# Mutating a minibinder against a Frankia DUF6011 protein

The target was a DUF6011 domain-containing protein from Frankia sp. Cj3, possibly a single domain of it: MTESRYFAVPDLLDPAQMSYWYRPTSGRNAGQLAPWPPRRSRWGQLLTKDIPFDPVLDPKRYRHFVCGQVAAINIAKGQVDVIVGRDPDTAAARFAALTIRCCRCGKQLSDARSKIHGVGPECRSGMSADLLGLLADAVRAAHGEYARTQEGHHA

The starting design was a 65-residue minibinder: MSILMDEEIIENSLKNMKEHEKYFGMDDEEIAESYLDYLKNKYGISKEEKKEIYKKLMKILKELK

A model of the two together, with the target as the first chain:
Amino acid sequence: MTESRYFAVPDLLDPAQMSYWYRPTSGRNAGQLAPWPPRRSRWGQLLTKDIPFDPVLDPKRYRHFVCGQVAAINIAKGQVDVIVGRDPDTAAARFAALTIRCCRCGKQLSDARSKIHGVGPECRSGMSADLLGLLADAVRAAHGEYARTQEGHHA
Amino acid sequence: MSILMDEEIIENSLKNMKEHEKYFGMDDEEIAESYLDYLKNKYGISKEEKKEIYKKLMKILKELK
């Protein structure tokens, strides 16, 4: 497998706020970006357990509430699809830099060479030296960007 | 404000929303209002910004047909 499957995407207006996404390799959503870490059901986040009204007594309001939850997920995915599509290597390198996990398989990275490339030893064996070099440069850039964000934010 | 007006981002998000319209019976106006509610809740856009973004949403939604 030569393509990264895990991505970190900064918020459109606040680059200190990060969302994480991945592409499943199997199931009905294979190849489609999904929130990371994986959830038991994509609909599990559509309905909050804290509905501020009785849905039986106000079904029109409930429909609007559910539509709003579905809209939020679809808008976020639509934005992330574009951002990742514009520069997938940068988004993947950002994931690896920020989570210390392989951007191809999501496994935790423990050795220095894997952390430099953002890719674990099993996944590296299927990748070209050119791609590994580009990822290493992107991972280094992402570390620098994150460090500057943390110094200015104090969060 | 310019990133919130990025047409590629808006179009792709609206395409995703339209793929789900059959589940909820949403017309284009409802889709646009839901998109604006999302932006208001997440970014706190002004009433003037809502008007400008709404015009762009409706234009793009018409073109997606």
């Amino acid at each position: 497998m030569t393509e990264s499957r895990y991505f970190a995407v900064p918020d459109l207006l606040d680059p200190a706020q990060m969302s994480y996404w991945y592409r499943p390799t199997s199931g009905r959503n294979a190849g489609q970006l999904a929130p990371w870490p994986p959830r038991r059901s994509r609909w599990g986040q559509l309905l909050t357990k804290d509905i501020p009204f009785d849905p039986v007594l106000d079904p029109k309001r409930y429909r609007h509430f559910v539509c709003g939850q579905v809209a939020a997920i679809n808008i976020a995915k639509g934005q992330v699809d574009v951002i990742v599509g514009r520069d997938p290597d940068t988004a993947a390198a950002r994931f690896a830099a920020l989570t210390i996990r392989c951007c191809r398989c999501g496994k935790q990275l423990s050795d220095a060479r894997s952390k430099i490339h953002g890719v674990g030893p099993e996944c590296r064996s299927g990748m070209s030296a050119d791609l590994l070099g580009l990822l290493a440069d992107a991972v280094r850039a992402a570390h620098g960007e994150y460090a500057r964000t943390q110094e200015g934010h104090h969060a | 404000m310019s990133i919130l007006m990025d047409e590629e981002i808006i179009e792709n998000s609206l395409k995703n929303m339209k793929e789900h319209e059959k589940y909820f019976g949403m017309d284009d106006e409802e889709i646009a209002e839901s998109y604006l509610d999302y932006l208001k809740n997440k970014y706190g856009i002004s009433k003037e910004e809502k008007k400008e973004i709404y015009k762009k949403l409706m234009k793009i939604l018409k073109e997606l047909k």

The site ran along a helical stretch of the target, from about R63 to R86, and took in a loop carrying D11, L12 and L13. The binder laid its first helix along that stretch, while its N-terminal loop and the end of its second helix met the target's loop. All structures here were computed models, and all binding outcomes were predictions drawn from them, not measurements.

A script chose mutations in the binder, and each round was compared with the parent sequence, the best design up to that point.

## Round 1: M17->A and Y38->D

Binder M17, in the first helix, lay against target A71 and I75, and Y38, in the second, covered target A72 and I75. Replacing them with alanine and aspartate was predicted to destabilize the complex severely. The variant could not be placed on the target with confidence. Shrinking one side chain and charging the other probably stripped this hydrophobic patch of its cover, though their separate effects were unknown.

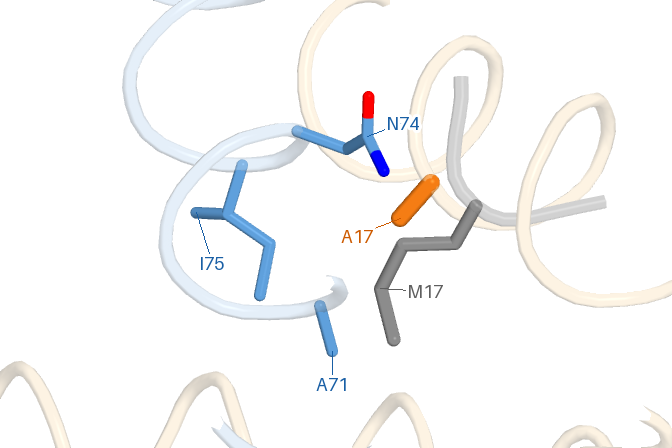
M17->A is shown near target A71, N74 and I75, with the old side chain gray, the new one orange and target residues blue. Throughout, dashed lines are the polar contacts of just the one model drawn; the description keeps to bonds found in a majority of the models.

## Round 2: E30->L

E30, in the binder's second helix, had no consistent contact with the target. With leucine there, the design scored about level with the parent sequence, which was kept. Leucine found no lasting partner either, and a hydrophobic side chain presumably adds little without a surface to bury against.

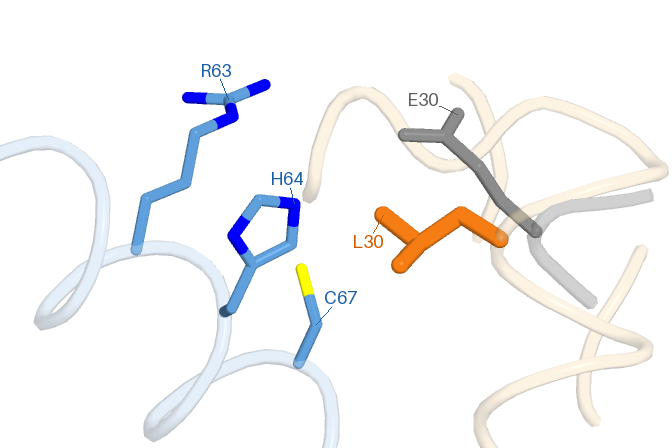
E30->L is shown with target R63, H64 and C67.

## Round 3: H20->P

Binder H20, in the first helix, touched target V70 and N74 and hydrogen-bonded to the latter. The proline variant was less likely to bind, by the model, and had no reliable bound position. Proline lacks the backbone NH that a helix needs for its internal hydrogen bonds, so it may have distorted the main binding helix.

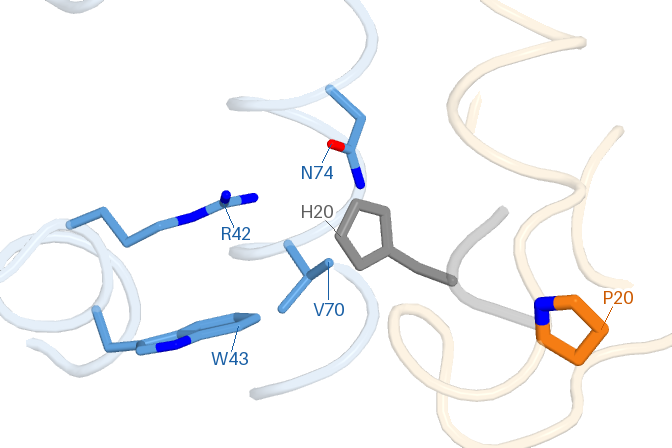
H20->P, with the variant laid onto the earlier design's pose, is shown near target R42, W43, V70 and N74.

## Round 4: N16->H

One turn earlier, binder N16 rested against target N74 and hydrogen-bonded to its backbone. The predicted effect of histidine was positive, and this variant became the parent sequence. H16 gave up the backbone bond but still touched N74, reached target K77 and G78, and hydrogen-bonded to target D81. A ring can spread over the opening left by a glycine while donating a hydrogen bond to a carboxylate, which plausibly explained the gain.

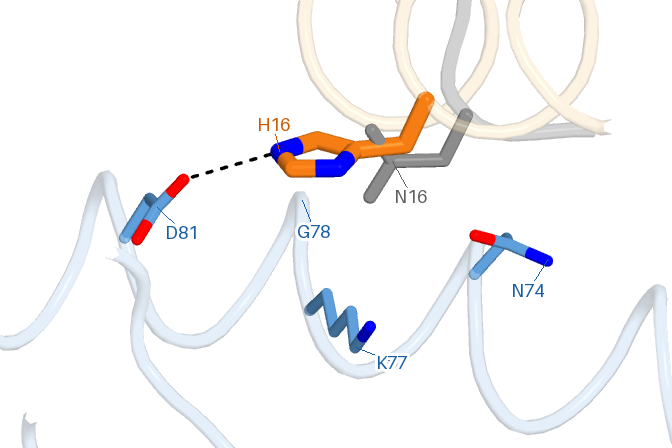
N16->H is shown with target N74, K77, G78 and D81.

## Round 5: Y38->V

Binder Y38 still lay over target A72 and I75. With valine in its place, the design scored far below the parent sequence. V38 touched both residues and also target A71, but elsewhere binder L4, N12 and H16 lost their packing against target L13, V82 and K77, respectively, although N12 gained a hydrogen bond to target D81. The smaller side chain may have filled the space poorly and let the binder shift. Touching more residues need not mean fitting them better.

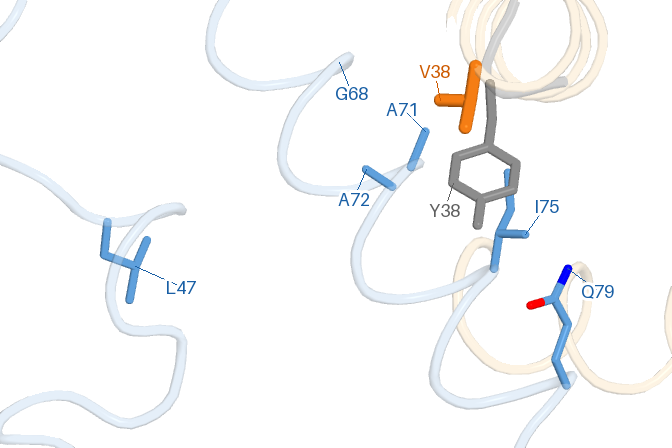
Y38->V is shown with target L47, G68, A71, A72, I75 and Q79.

## Round 6: I3->M and Y23->W

I3, in the binder's N-terminal loop, touched target L12. In this parent sequence's model, Y23 in the first helix lay against target C67, V70 and A71 and hydrogen-bonded to the backbone of C67 and A71. Methionine and tryptophan together were predicted to destabilize the complex. M3 kept the L12 contact, whereas W23 only grazed target W43 and V70, and binder F24 picked up target V66 and C67. Losing the tyrosine's hydrogen bonds was a possible cause, but neither mutation was tested alone.

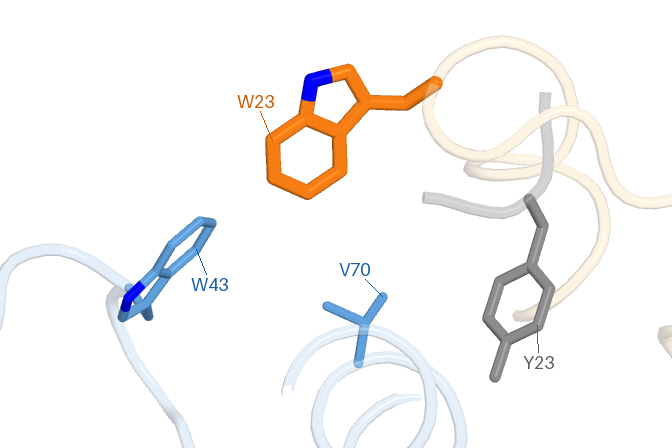
Y23->W, with the old binder laid onto the new pose, is shown near target W43 and V70.

## Round 7: S13->Q

Binder S13, in the first helix, touched target I75 and hydrogen-bonded to the backbone of target I75 and Q79. Glutamine made the design less likely to bind, by the model. Q13 kept the I75 interactions and reached target G78, but lost the bond to Q79, and binder I3 replaced L4 against target L13. With these neighbors, the longer side chain may have been awkward to fit where the helices ran close together.

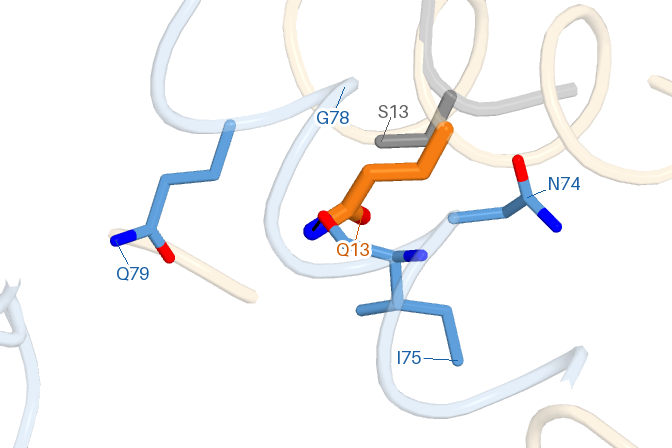
S13->Q is shown with target N74, I75, G78 and Q79.

## Round 8: I3->M and Y43->K

Binder I3 touched target L12, while Y43, late in the second helix, hydrogen-bonded to target D11 and leaned on D11 and L13. The methionine and lysine variant scored below the parent sequence. M3 added a contact with target I83, but K43 made no persistent contact, despite the opposite charge on D11. A flexible lysine probably could not replace a ring that offered both packing and a well-placed hydroxyl, although I3->M may also have contributed.

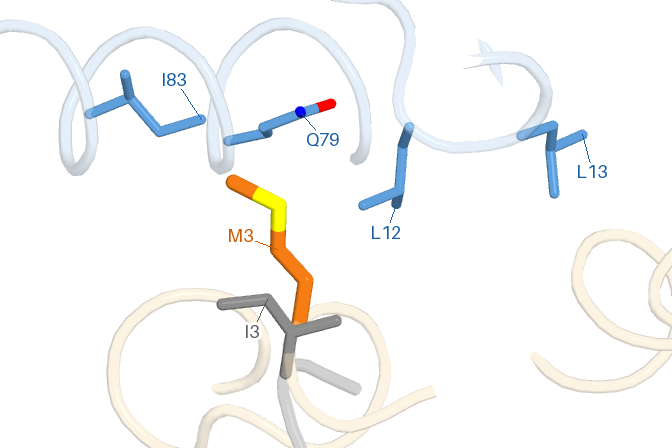
I3->M is shown with target L12, L13, Q79 and I83.

## Round 9: M17->F

In the parent sequence, binder M17 rested on target I75. The predicted effect of phenylalanine was strongly negative. F17 touched target A71 as well as I75, and binder F24 gained packing while Y23 lost its contact with A71. The contacts alone did not explain so large a drop. Perhaps a rigid ring fitted badly in a space to which methionine could mold itself.

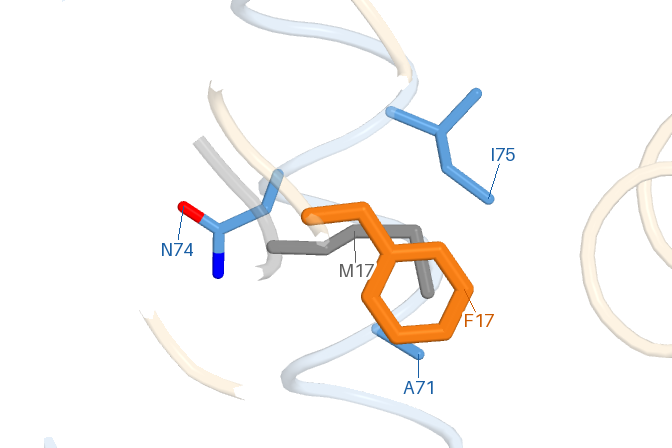
M17->F is shown with target A71, N74 and I75.

## Round 10: H20->N and Y43->L

Binder H20 lay against target V70 and N74, and Y43 held target D11 and L13. Changing them to asparagine and leucine was predicted to destabilize the complex. N20 touched and hydrogen-bonded to N74 but no longer reached V70. L43, like lysine before it, had no stable hold on the target, and binder Y38 lost target A72. The repeated pattern suggested that Y43 mattered, though it was never mutated alone.

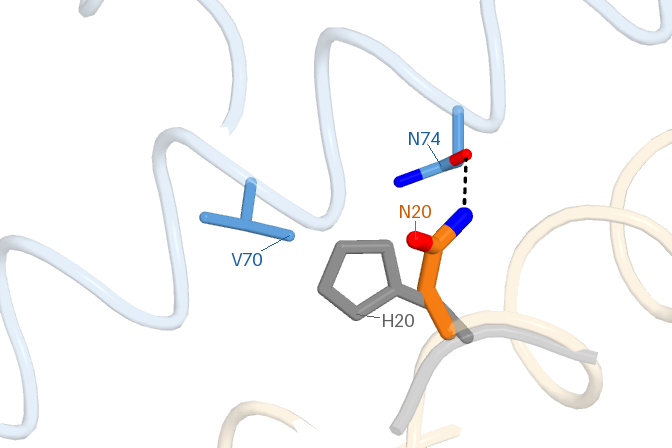
H20->N is shown with target V70 and N74.

## Round 11: I3->Y

Binder I3, against target L12, was next changed on its own, to tyrosine. The result scored below the parent sequence. Y3 still touched only L12, while binder L4 lost target L13 and Y23 lost target A71. The bulky ring gained no new partner and may have unsettled the loop.

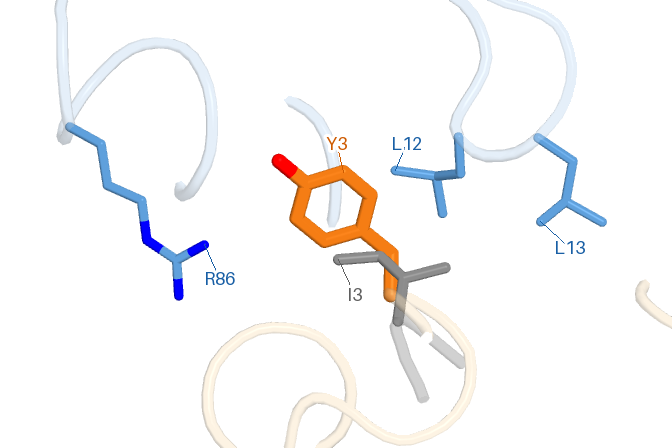
I3->Y is shown with target L12, L13 and R86.

## Round 12: I3->P and E21->Q

Here I3, on target L12, became proline, and E21, a first-helix residue with no regular target contact, became glutamine. The pair was more likely to bind, by the model, and both mutations entered the parent sequence. P3 touched target L12 and L13, and Q21 reached target A71. Binder F24 settled on target C67 and V70 and H20 bonded to target N74, while H20 left V70 and Y23 left A71. Proline may have stiffened the loop against the leucines, and a neutral amide may have suited the nonpolar surface better than a carboxylate. Either or both could have been responsible.

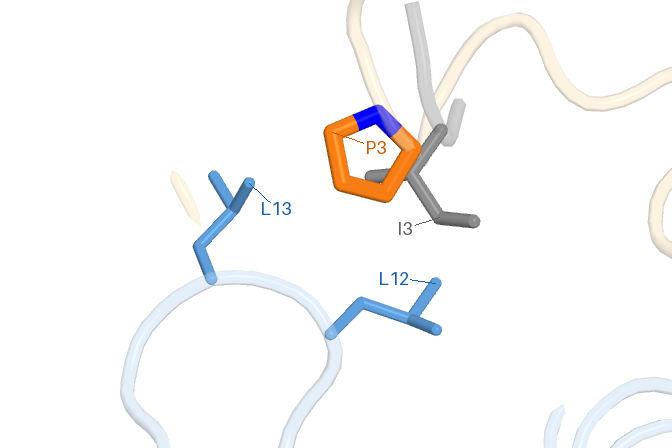
I3->P is shown with target L12 and L13.

## Round 13: N12->S and S13->Q

Binder N12 touched target G78 and V82 and hydrogen-bonded to the G78 backbone, while S13 touched target I75 and bonded to the backbone of I75 and Q79. Serine at 12 with glutamine at 13 was predicted to stabilize the complex, and both were carried forward.

S12 kept the G78 interactions but released V82. Q13 made the same contacts as in round 7, while binder M17 gained target A71 and Q21 gained target V70. Since S13->Q alone had scored below its parent sequence, the smaller neighbor may have made room for it. However, N12->S was never tested alone, and the background now included P3 and Q21.

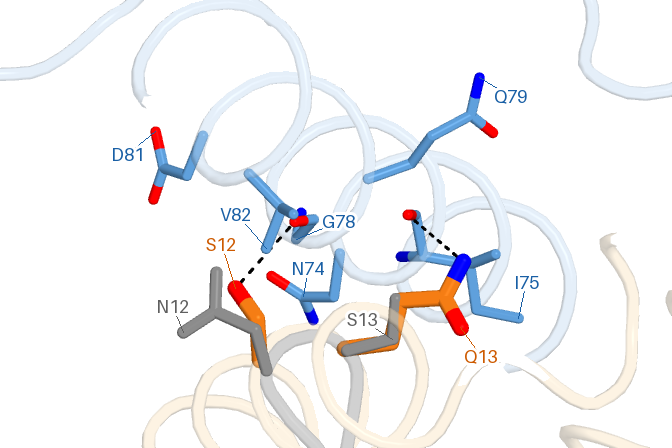
N12->S and S13->Q are shown with target N74, I75, G78, Q79, D81 and V82.

## Round 14: H20->G and K47->E

Binder H20 now touched and hydrogen-bonded to target N74, while K47, in the third helix, had no lasting target contact. With glycine and glutamate there, the predicted effect was roughly neutral, and the parent sequence stayed. G20 merely brushed target V70 and N74, and E47 remained unengaged. The histidine's hydrogen bond seemed dispensable in this background.

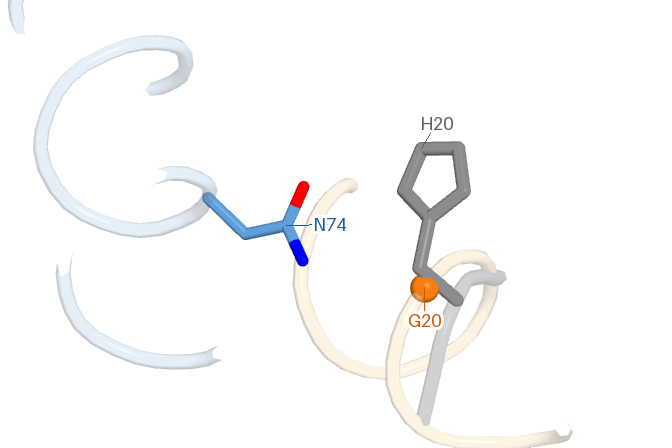
H20->G is shown with target N74.

## Round 15: H20->G and K40->N

H20, the partner of target N74, again became glycine, this time alongside asparagine at K40, a second-helix position without a regular target partner. The variant scored about the same as the parent sequence and was not adopted. G20 again only skimmed target V70 and N74, and N40 formed no stable contact. This supported the idea that proline's cost in round 3 came from backbone distortion more than from losing histidine.

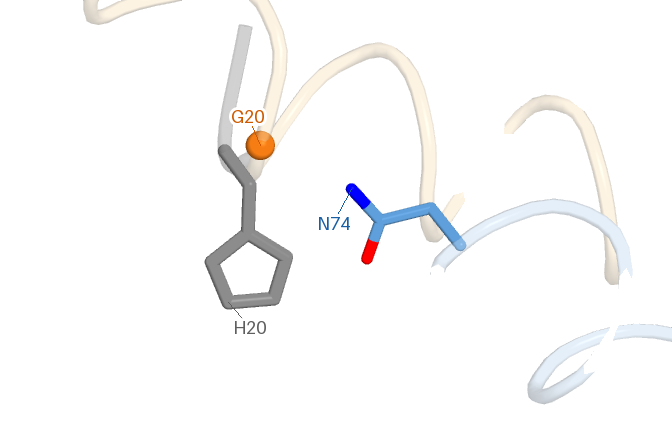
H20->G is shown beside target N74.

## Round 16: E8->Q and M17->F

Binder E8, early in the first helix, touched target V82 and formed a salt bridge with target R86, while M17 lay on target A71 and I75. The glutamine and phenylalanine variant was far less likely to bind, by the model. No convincing bound arrangement emerged. Glutamine cannot form a salt bridge, but M17->F alone had already scored far below its parent sequence, so the cost of E8->Q remained unknown.

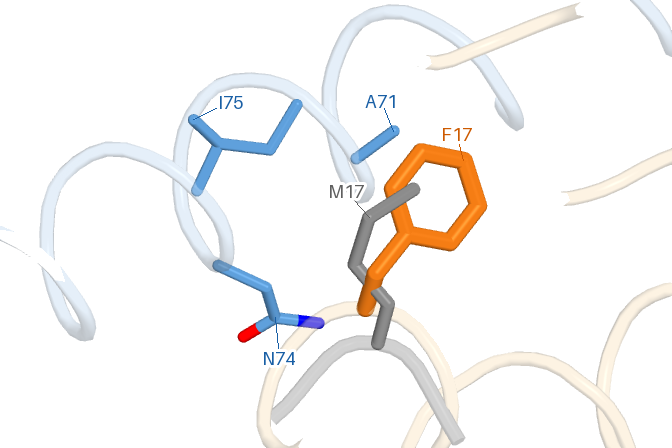
M17->F is shown near target A71, N74 and I75.

## The final design

The best design overall came from round 13: MSPLMDEEIIESQLKHMKEHQKYFGMDDEEIAESYLDYLKNKYGISKEEKKEIYKKLMKILKELK

It carried I3->P, N12->S, S13->Q, N16->H and E21->Q. It scored far above the starting design, and its interface was modeled with confidence.

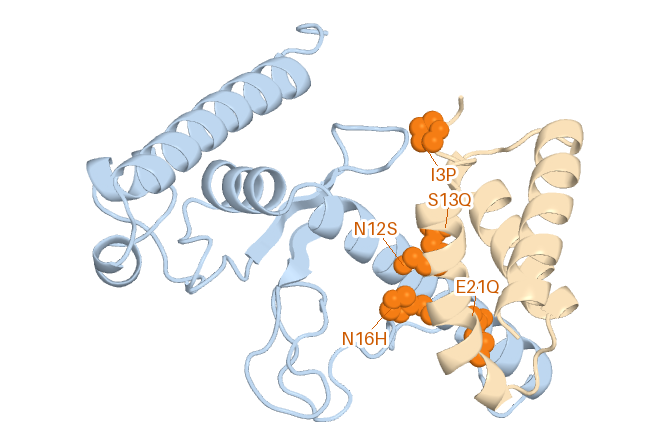
The final complex is shown with the target pale blue, the binder pale orange and the side chains that differ from the start as orange spheres.

## What this target wants from a binder

The predictions favored well-fitted hydrophobic cover for target A71, A72 and I75, with flexible methionine at binder position 17 and a large tyrosine at 38. Binder Y35 and F24 extended that cover, though neither was mutated. Near target G78 and D81, they favored histidine at binder 16, and serine at 12 together with glutamine at 13.

At the target's loop, the favored design had compact P3 against L12 and L13, introduced along with neutral Q21 near target V70 and A71. Binder Y43 supplied a ring and hydroxyl for target L13 and D11. Salt bridges from binder D6 and E8 to target R86, and from binder K42 to target D11, persisted, but their individual worth was not established.

The predictions argued against phenylalanine at binder 17, valine at 38, tyrosine at 3 and proline within the helix at 20, and less certainly against replacing Y43. The substitutions tried at binder 30, 40 and 47, which had no firm contact with the target, brought no predicted benefit.